# Nanobody substitutions against a PIN family toxin

The surface covered by this nanobody consisted of short stretches of two helices, the loops following them and a nearby strand. It offered both nonpolar side chains and exposed backbone. The target was a putative toxin-antitoxin system toxin component of the PIN family, from Thiotrichaceae. All structures and binding effects described here were computed, not measured.

Target sequence: MIIVLDTNVIIAALRSKSSASYQLLSLMEQGKLDCLLSVPLLLEYEAVLKREENRQATQLSMESIDIVLDMLCALGTETPIFYLWRPKLSDPQDDMVLELAVNGQADAIVTFNVKDFGDAPGEFGIELLTPGQFLHSLRQEQ

Starting nanobody (VHH): DVQLQESGGGLVQAGGSLRLSCAASGSISSFTKTGWWRQAPGKEREFVARISSDGSTVLADSVKGRFTISIDSAENTLALQMNRLKPEDTAVYYCFAFRGVNYWGQGTQVTVSS

Predicted starting complex, target first:
Amino acid sequence: MIIVLDTNVIIAALRSKSSASYQLLSLMEQGKLDCLLSVPLLLEYEAVLKREENRQATQLSMESIDIVLDMLCALGTETPIFYLWRPKLSDPQDDMVLELAVNGQADAIVTFNVKDFGDAPGEFGIELLTPGQFLHSLRQEQ
Amino acid sequence: DVQLQESGGGLVQAGGSLRLSCAASGSISSFTKTGWWRQAPGKEREFVARISSDGSTVLADSVKGRFTISIDSAENTLALQMNRLKPEDTAVYYCFAFRGVNYWGQGTQVTVSS
Repeated sequence: MIIVLDTNVIIAALRSKSSASYQLLSLMEQGKLDCLLSVPLLLEYEAVLKREENRQATQLSMESIDIVLDMLCALGTETPIFYLWRPKLSDPQDDMVLELAVNGQADAIVTFNVKDFGDAPGEFGIELLTPGQFLHSLRQEQ
Repeated sequence: DVQLQESGGGLVQAGGSLRLSCAASGSISSFTKTGWWRQAPGKEREFVARISSDGSTVLADSVKGRFTISIDSAENTLALQMNRLKPEDTAVYYCFAFRGVNYWGQGTQVTVSS
């Protein structure tokens, strides 16, 4: 199962260990999920996690955020980006997620911002799921 | 390294059928995903179909019910059966195979005349 985690899922996972988003990171640590990364996506994770409002929400120091990013980098699958098509989403950061998913042959994008992607992932055979929806679908396939 | 070669393209009348094949230089079963994209003149390349190593398939909405993707392990080929072809299906069809990165074939032309 190959997925892309949108940045809002990473933030939610670090805010609460009881969240569906946190369970996804636990599965990744167990080697049960292949999470794609690109350099642009990792840089966005860093920038967003280090904003003051998110540091307060997660209660993480700069050093703890660096440790999390190092873990994601070690566990994730680095994916080269080769532009086969032009992005058509209104938010350039959502385009970056979709580009990664397409280049990495992802099965799903996991995000809370389902509306912002619209029908675009489906054009490439990529499901668009919230963390809870993805966990539910994964348990039914076992 | 990995080399992919498409075959089976050609000219066909609307409503007709074609079967595309993709031969791999290595074992086709070694790839976690294989499939097809296409590019019509003046348009961006678009997804057509993908088959995963577990046998699950995904097809683009525009071809669902008309196209079938399969792997022939004995022939070491990926196949795309294209039925009820429309002029809109006219494109160069590219085979891909994925194992950490994508490998692409050179493409085969499919032309559907009315």

Residues were numbered sequentially along each chain, without an antibody numbering scheme. In the starting model, binder K33 in CDR1 and F96, F98 and N102 in CDR3 gathered around target Q105. Binder R50 and V58 in CDR2 met target G125. Framework residues W37 and F47 covered target V102, F124 and G125, and binder E44 lay against target W85.

A script chose the substitutions and applied each set to the best binder so far, called the parent.

## Trial 1

Together, T32→E, F98→R, V101→G and N102→L scored far below the starting design. In the parent, F98 had rested against target I2, G104 and Q105, and N102 had hydrogen-bonded to target Q105 and the N103 backbone. The other two positions had no steady contact. The variant could not be placed reliably, possibly because it gave up both an aromatic ring and a hydrogen-bonding amide.

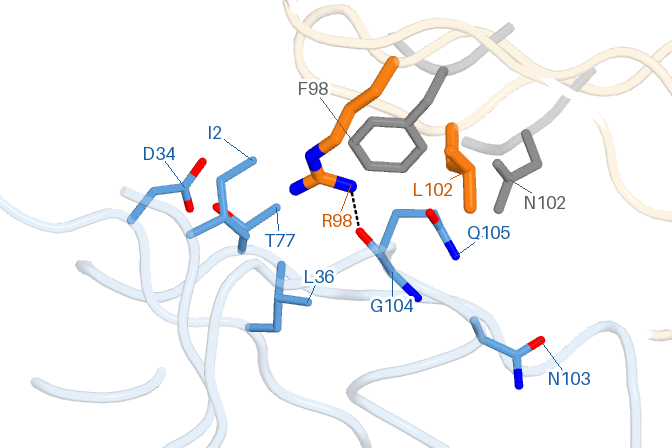
F98→R and N102→L near target I2, N103, G104 and Q105, with old side chains in gray, new ones in orange and target residues in blue. Only one of the repeated predictions is pictured each time, with dashes for its possible hydrogen bonds; the text goes by what most predictions agree on, which may be fewer bonds.

## Trial 2

The combination of R50→K, F96→Y, V101→I and N102→D was predicted to impair binding severely. Binder R50 had hydrogen-bonded to the backbone of target G125, while binder F96 and N102 met target Q105. Lysine has less reach than arginine, and aspartate lacks asparagine's donor group. Either might have mattered, but no dependable pose emerged.

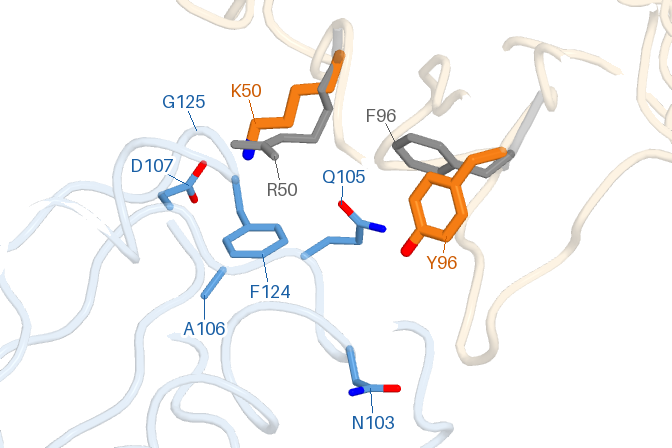
R50→K and F96→Y overlaid on the parent's pose, near target Q105, F124 and G125.

## Trial 3

On its own, N102→F was computed to be highly unfavorable. A phenyl side chain cannot reproduce an amide's hydrogen bonds to target N103 and Q105, and the model found no convincing arrangement. This suggested that a bulky nonpolar group suited the site poorly.

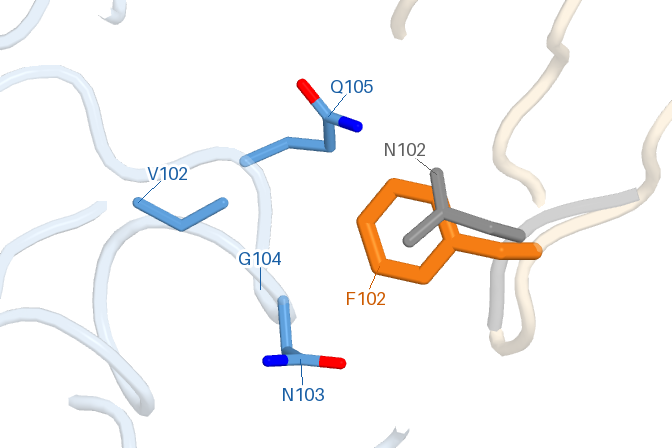
N102→F overlaid on the parent's pose, beside target V102 through Q105.

## Trial 4

F96→L with N102→S was predicted to improve binding, and the variant became the parent. Both smaller side chains made less contact: L96 only grazed target Q105, and S102 brushed target N103 and Q105 without the earlier hydrogen bonds. Elsewhere, binder W104 gained a hydrogen bond to target Y83. The nanobody may have settled differently, but the local contacts did not explain the gain, and neither substitution could be credited alone.

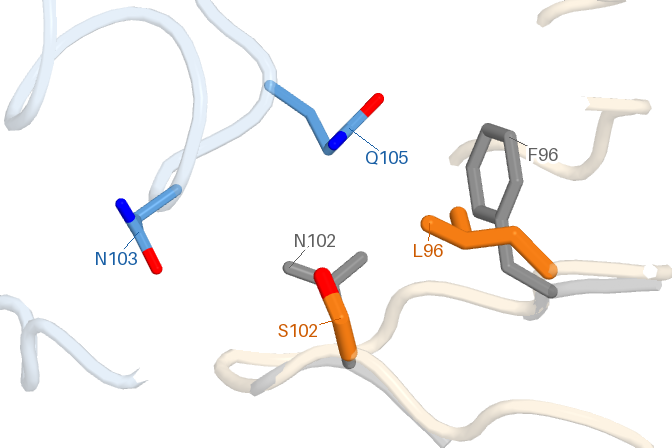
F96→L and N102→S beside target N103 and Q105.

## Trial 5

F98→Y scored above the parent and was carried forward. The phenylalanine had lain against target G104 and Q105. Tyrosine kept those contacts, reached target I2 and hydrogen-bonded to the target G104 backbone, so its hydroxyl plausibly added a polar anchor while the ring kept packing. Binder E44 also gained a hydrogen bond to the backbone of target R86, and binder L96 settled against target Q105.

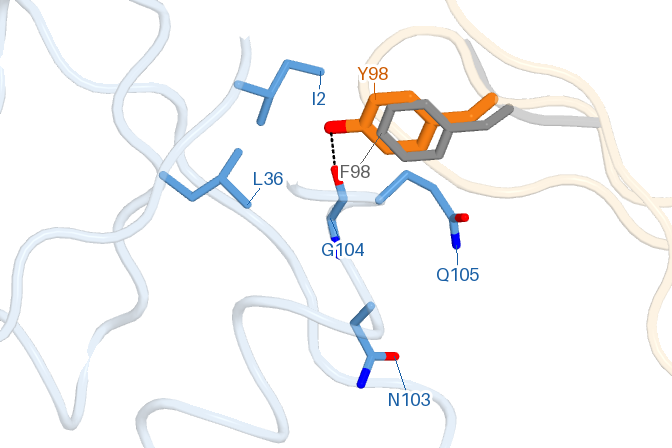
F98→Y with target I2, L36, G104 and Q105.

## Trial 6

With K33→R and R50→F, the nanobody was far less likely to bind, by the model. K33 had formed a salt bridge with target D107, and had both leaned on target Q105 and hydrogen-bonded to its backbone. R50 had bonded to the backbone of target F124 and G125, which a phenylalanine side chain cannot do. That loss was a plausible cause, although the variant had no trustworthy pose and K33→R may have contributed.

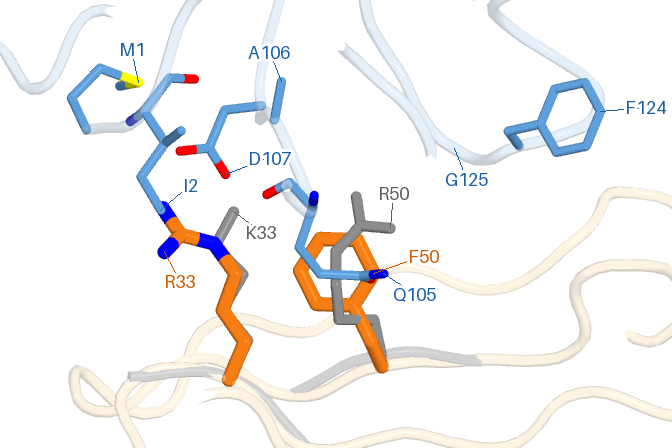
K33→R and R50→F overlaid on the parent's pose, near target Q105, D107, F124 and G125.

## Trial 7

T32→Q was predicted to be neutral, so the parent was retained. Threonine at this CDR1 position had no steady contact, and the longer glutamine just reached target I2 and D34. Meanwhile, hydrogen bonds were lost between binder E44 and target R86, and between the binder R45 backbone and target W85.

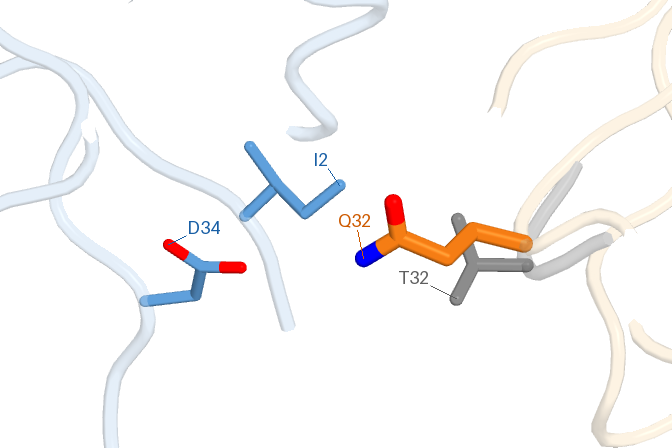
T32→Q near target I2 and D34.

## Trial 8

Pairing K33→R with L96→F was predicted to be strongly deleterious. Both parent residues had pressed against target Q105, with K33 also pairing with target D107. Arginine kept the charge, yet the variant's placement was uncertain. Two larger side chains may have crowded target Q105, although the starting design had accommodated F96.

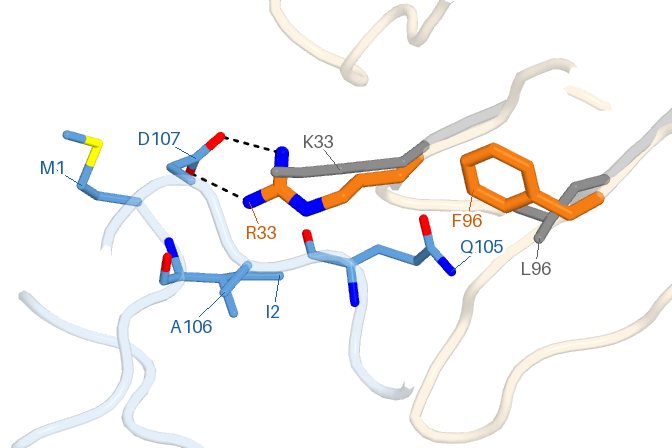
K33→R and L96→F around target Q105, A106 and D107.

## Trial 9

V58→A scored below the parent and was not kept. Valine had sat against target G125, whereas alanine scarcely reached it. In this parent, the shorter side chain probably left the glycine less well covered.

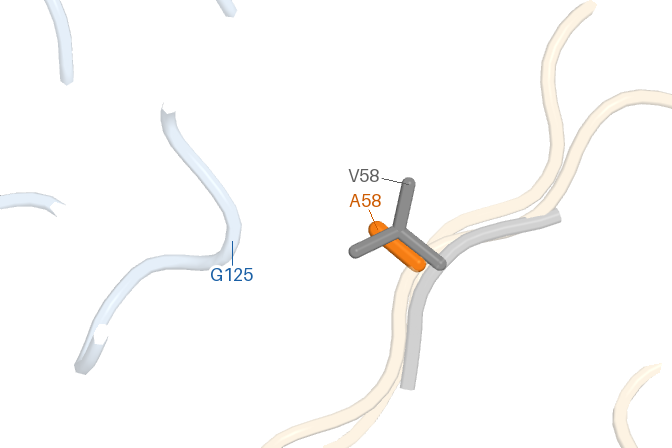
V58→A beside target G125.

## Trial 10

R50→N with Y98→R was computed to be very unfavorable. The pair replaced both the arginine that bonded to the target F124 and G125 backbone and the ring that covered target I2, G104 and Q105. No credible complex was obtained. Asparagine may have been too short for the first role, and arginine too polar and flexible for the second.

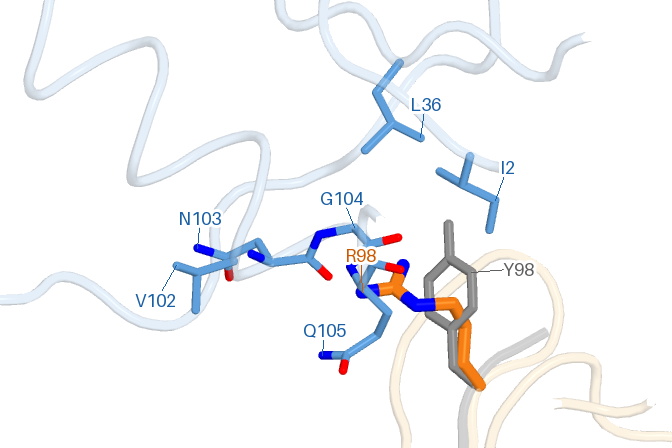
Y98→R overlaid on the parent's pose, near target I2, L36, G104 and Q105.

## Trial 11

The set T32→Q, D54→S, V58→A and S102→N was predicted to be beneficial and gave the next parent. Q32 hydrogen-bonded to target D34, where threonine had made no steady contact. In the parent, S102 had come to bond with the target N103 backbone, and N102 kept that bond while adding one to target Q105. A58 rested on target G125 as valine had, and position 54 in CDR2 had no steady contact before or after.

Binder R50 also gained contact with target Q105, while binder Y98 lost its hydrogen bond to target G104. The new polar contacts may have helped, but no single substitution could be credited. T32→Q had been neutral alone and V58→A unfavorable, so their separate results did not foretell the combined one.

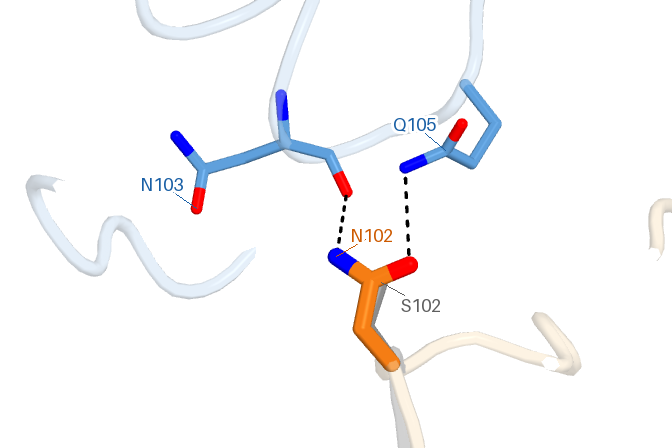
S102→N beside target N103 and Q105.

## Trial 12

The single substitution R50→T scored far below the new parent. Arginine had lain along target Q105 and hydrogen-bonded to the target F124 and G125 backbone. With threonine, the model could not settle on a binding mode. This isolated change suggested that the position needed arginine's length and hydrogen-bond donors.

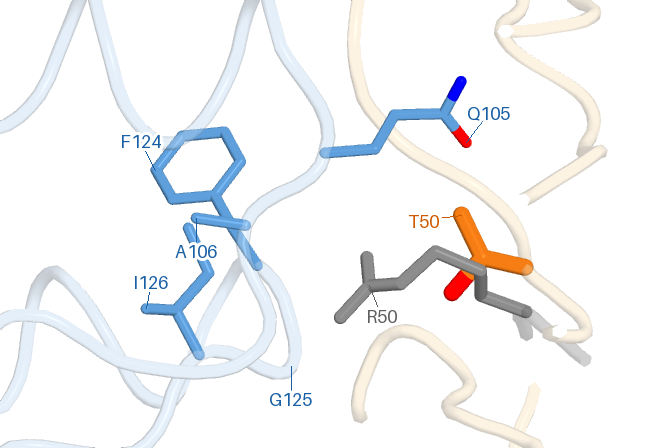
R50→T with target Q105, F124 and G125.

## Trial 13

By the model, V101→R with N102→V made binding much less likely. Binder V101 had made a nonpolar contact with target P80, and binder N102 had bonded to target N103 and Q105. The variant lacked a reliable pose, perhaps because it put a charge at the nonpolar contact and a hydrocarbon at the polar one.

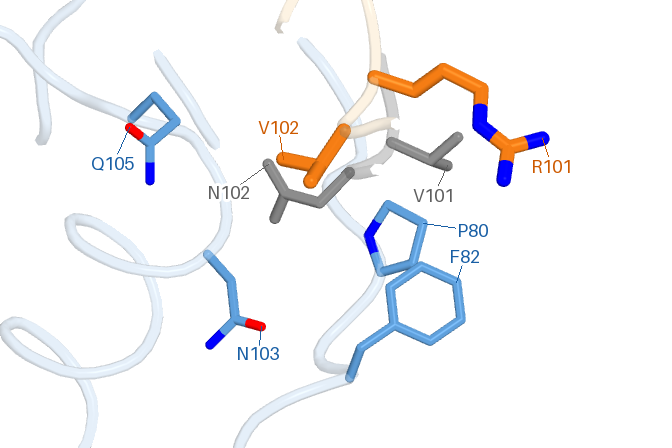
V101→R and N102→V near target P80, N103 and Q105.

## Trial 14

L96→H was predicted to impair binding greatly. Histidine still lay against target Q105, so that contact did not explain the drop. The losses appeared elsewhere: binder Q32, R50 and V101 gave up their interactions with target D34, Q105 and P80, respectively. The polar ring may have shifted how the nanobody sat.

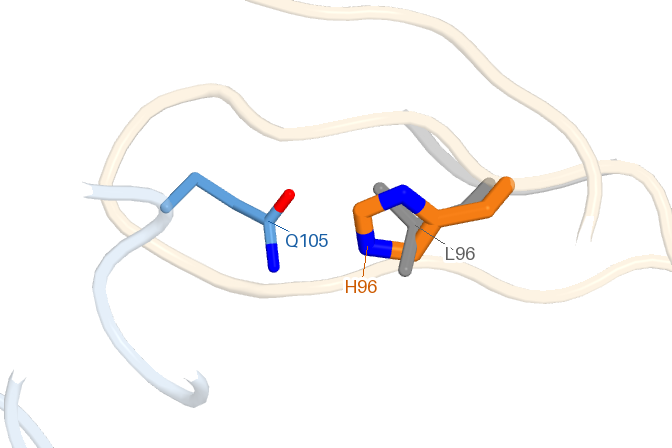
L96→H beside target Q105.

## Trial 15

Q32→E with Y98→R was computed to be strongly unfavorable. Q32 had hydrogen-bonded to target D34, which a glutamate would be expected to repel. Y98→R removed the ring that covered target I2, G104 and Q105. Both explanations remained inferences, since the variant's position was poorly defined.

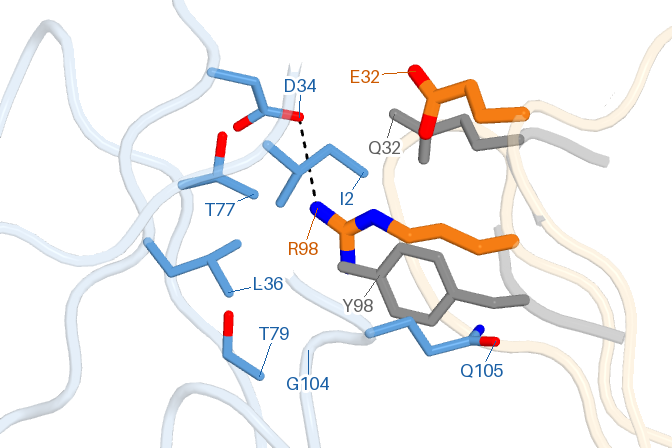
Q32→E and Y98→R near target I2, D34, G104 and Q105.

## Trial 16

The variant carrying R50→I and Y98→I scored far below the parent. Isoleucine could not supply R50's hydrogen bonds to target F124 and G125, and its branched shape may have been a poor replacement for the flat ring over target G104 and Q105. No well-defined complex was predicted.

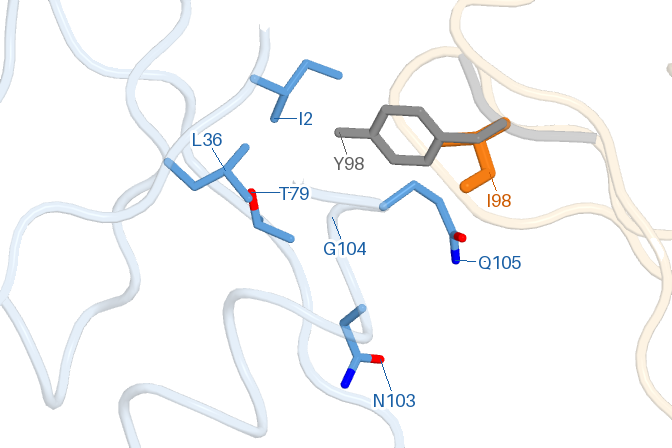
Y98→I overlaid on the parent's pose, near target I2, G104 and Q105.

## The best design

The Trial 11 design was the best overall and scored far above the start. Its net substitutions were T32→Q, D54→S, V58→A, F96→L and F98→Y, with position 102 back at asparagine. Its interface was predicted with confidence.

Final sequence: DVQLQESGGGLVQAGGSLRLSCAASGSISSFQKTGWWRQAPGKEREFVARISSSGSTALADSVKGRFTISIDSAENTLALQMNRLKPEDTAVYYCLAYRGVNYWGQGTQVTVSS

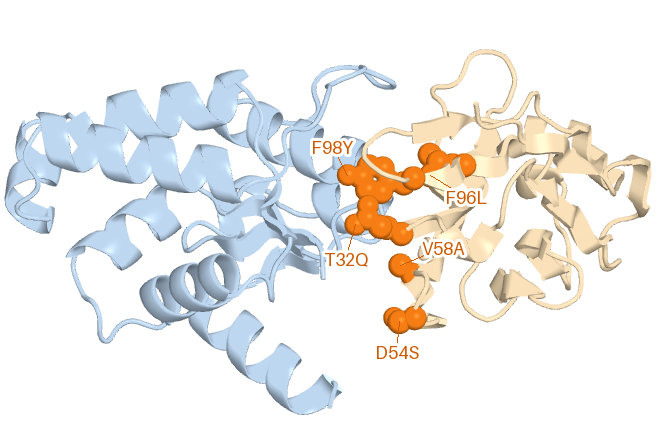
The whole final complex, with the target in pale blue, the binder in pale orange and side chains that differ from the start as orange spheres.

## What the predictions favored

The predictions favored a binder that surrounded target Q105 and hydrogen-bonded to the exposed backbone nearby. Arginine at binder position 50 reached the target F124 and G125 backbone, and every variant replacing it scored far lower. Position 98 favored an aromatic ring over target I2 and G104, with tyrosine ahead of phenylalanine. Position 102 suited a small, neutral, polar residue, either asparagine or serine, and position 96 suited leucine far better than histidine.

Around this core, the best model paired binder K33 with target D107 and binder Q32 with target D34. Binder W37, F47 and V101 supplied nonpolar contacts, although the first two were never varied. Alanine at position 58 was unfavorable alone but tolerated in combination.

The clearest substitutions to avoid, each predicted to be highly deleterious by itself, were R50→T, L96→H and N102→F. The predictions also disfavored arginine at binder positions 33, 98 or 101 and glutamate at 32, but these were tried only alongside other changes, so their individual effects remained uncertain.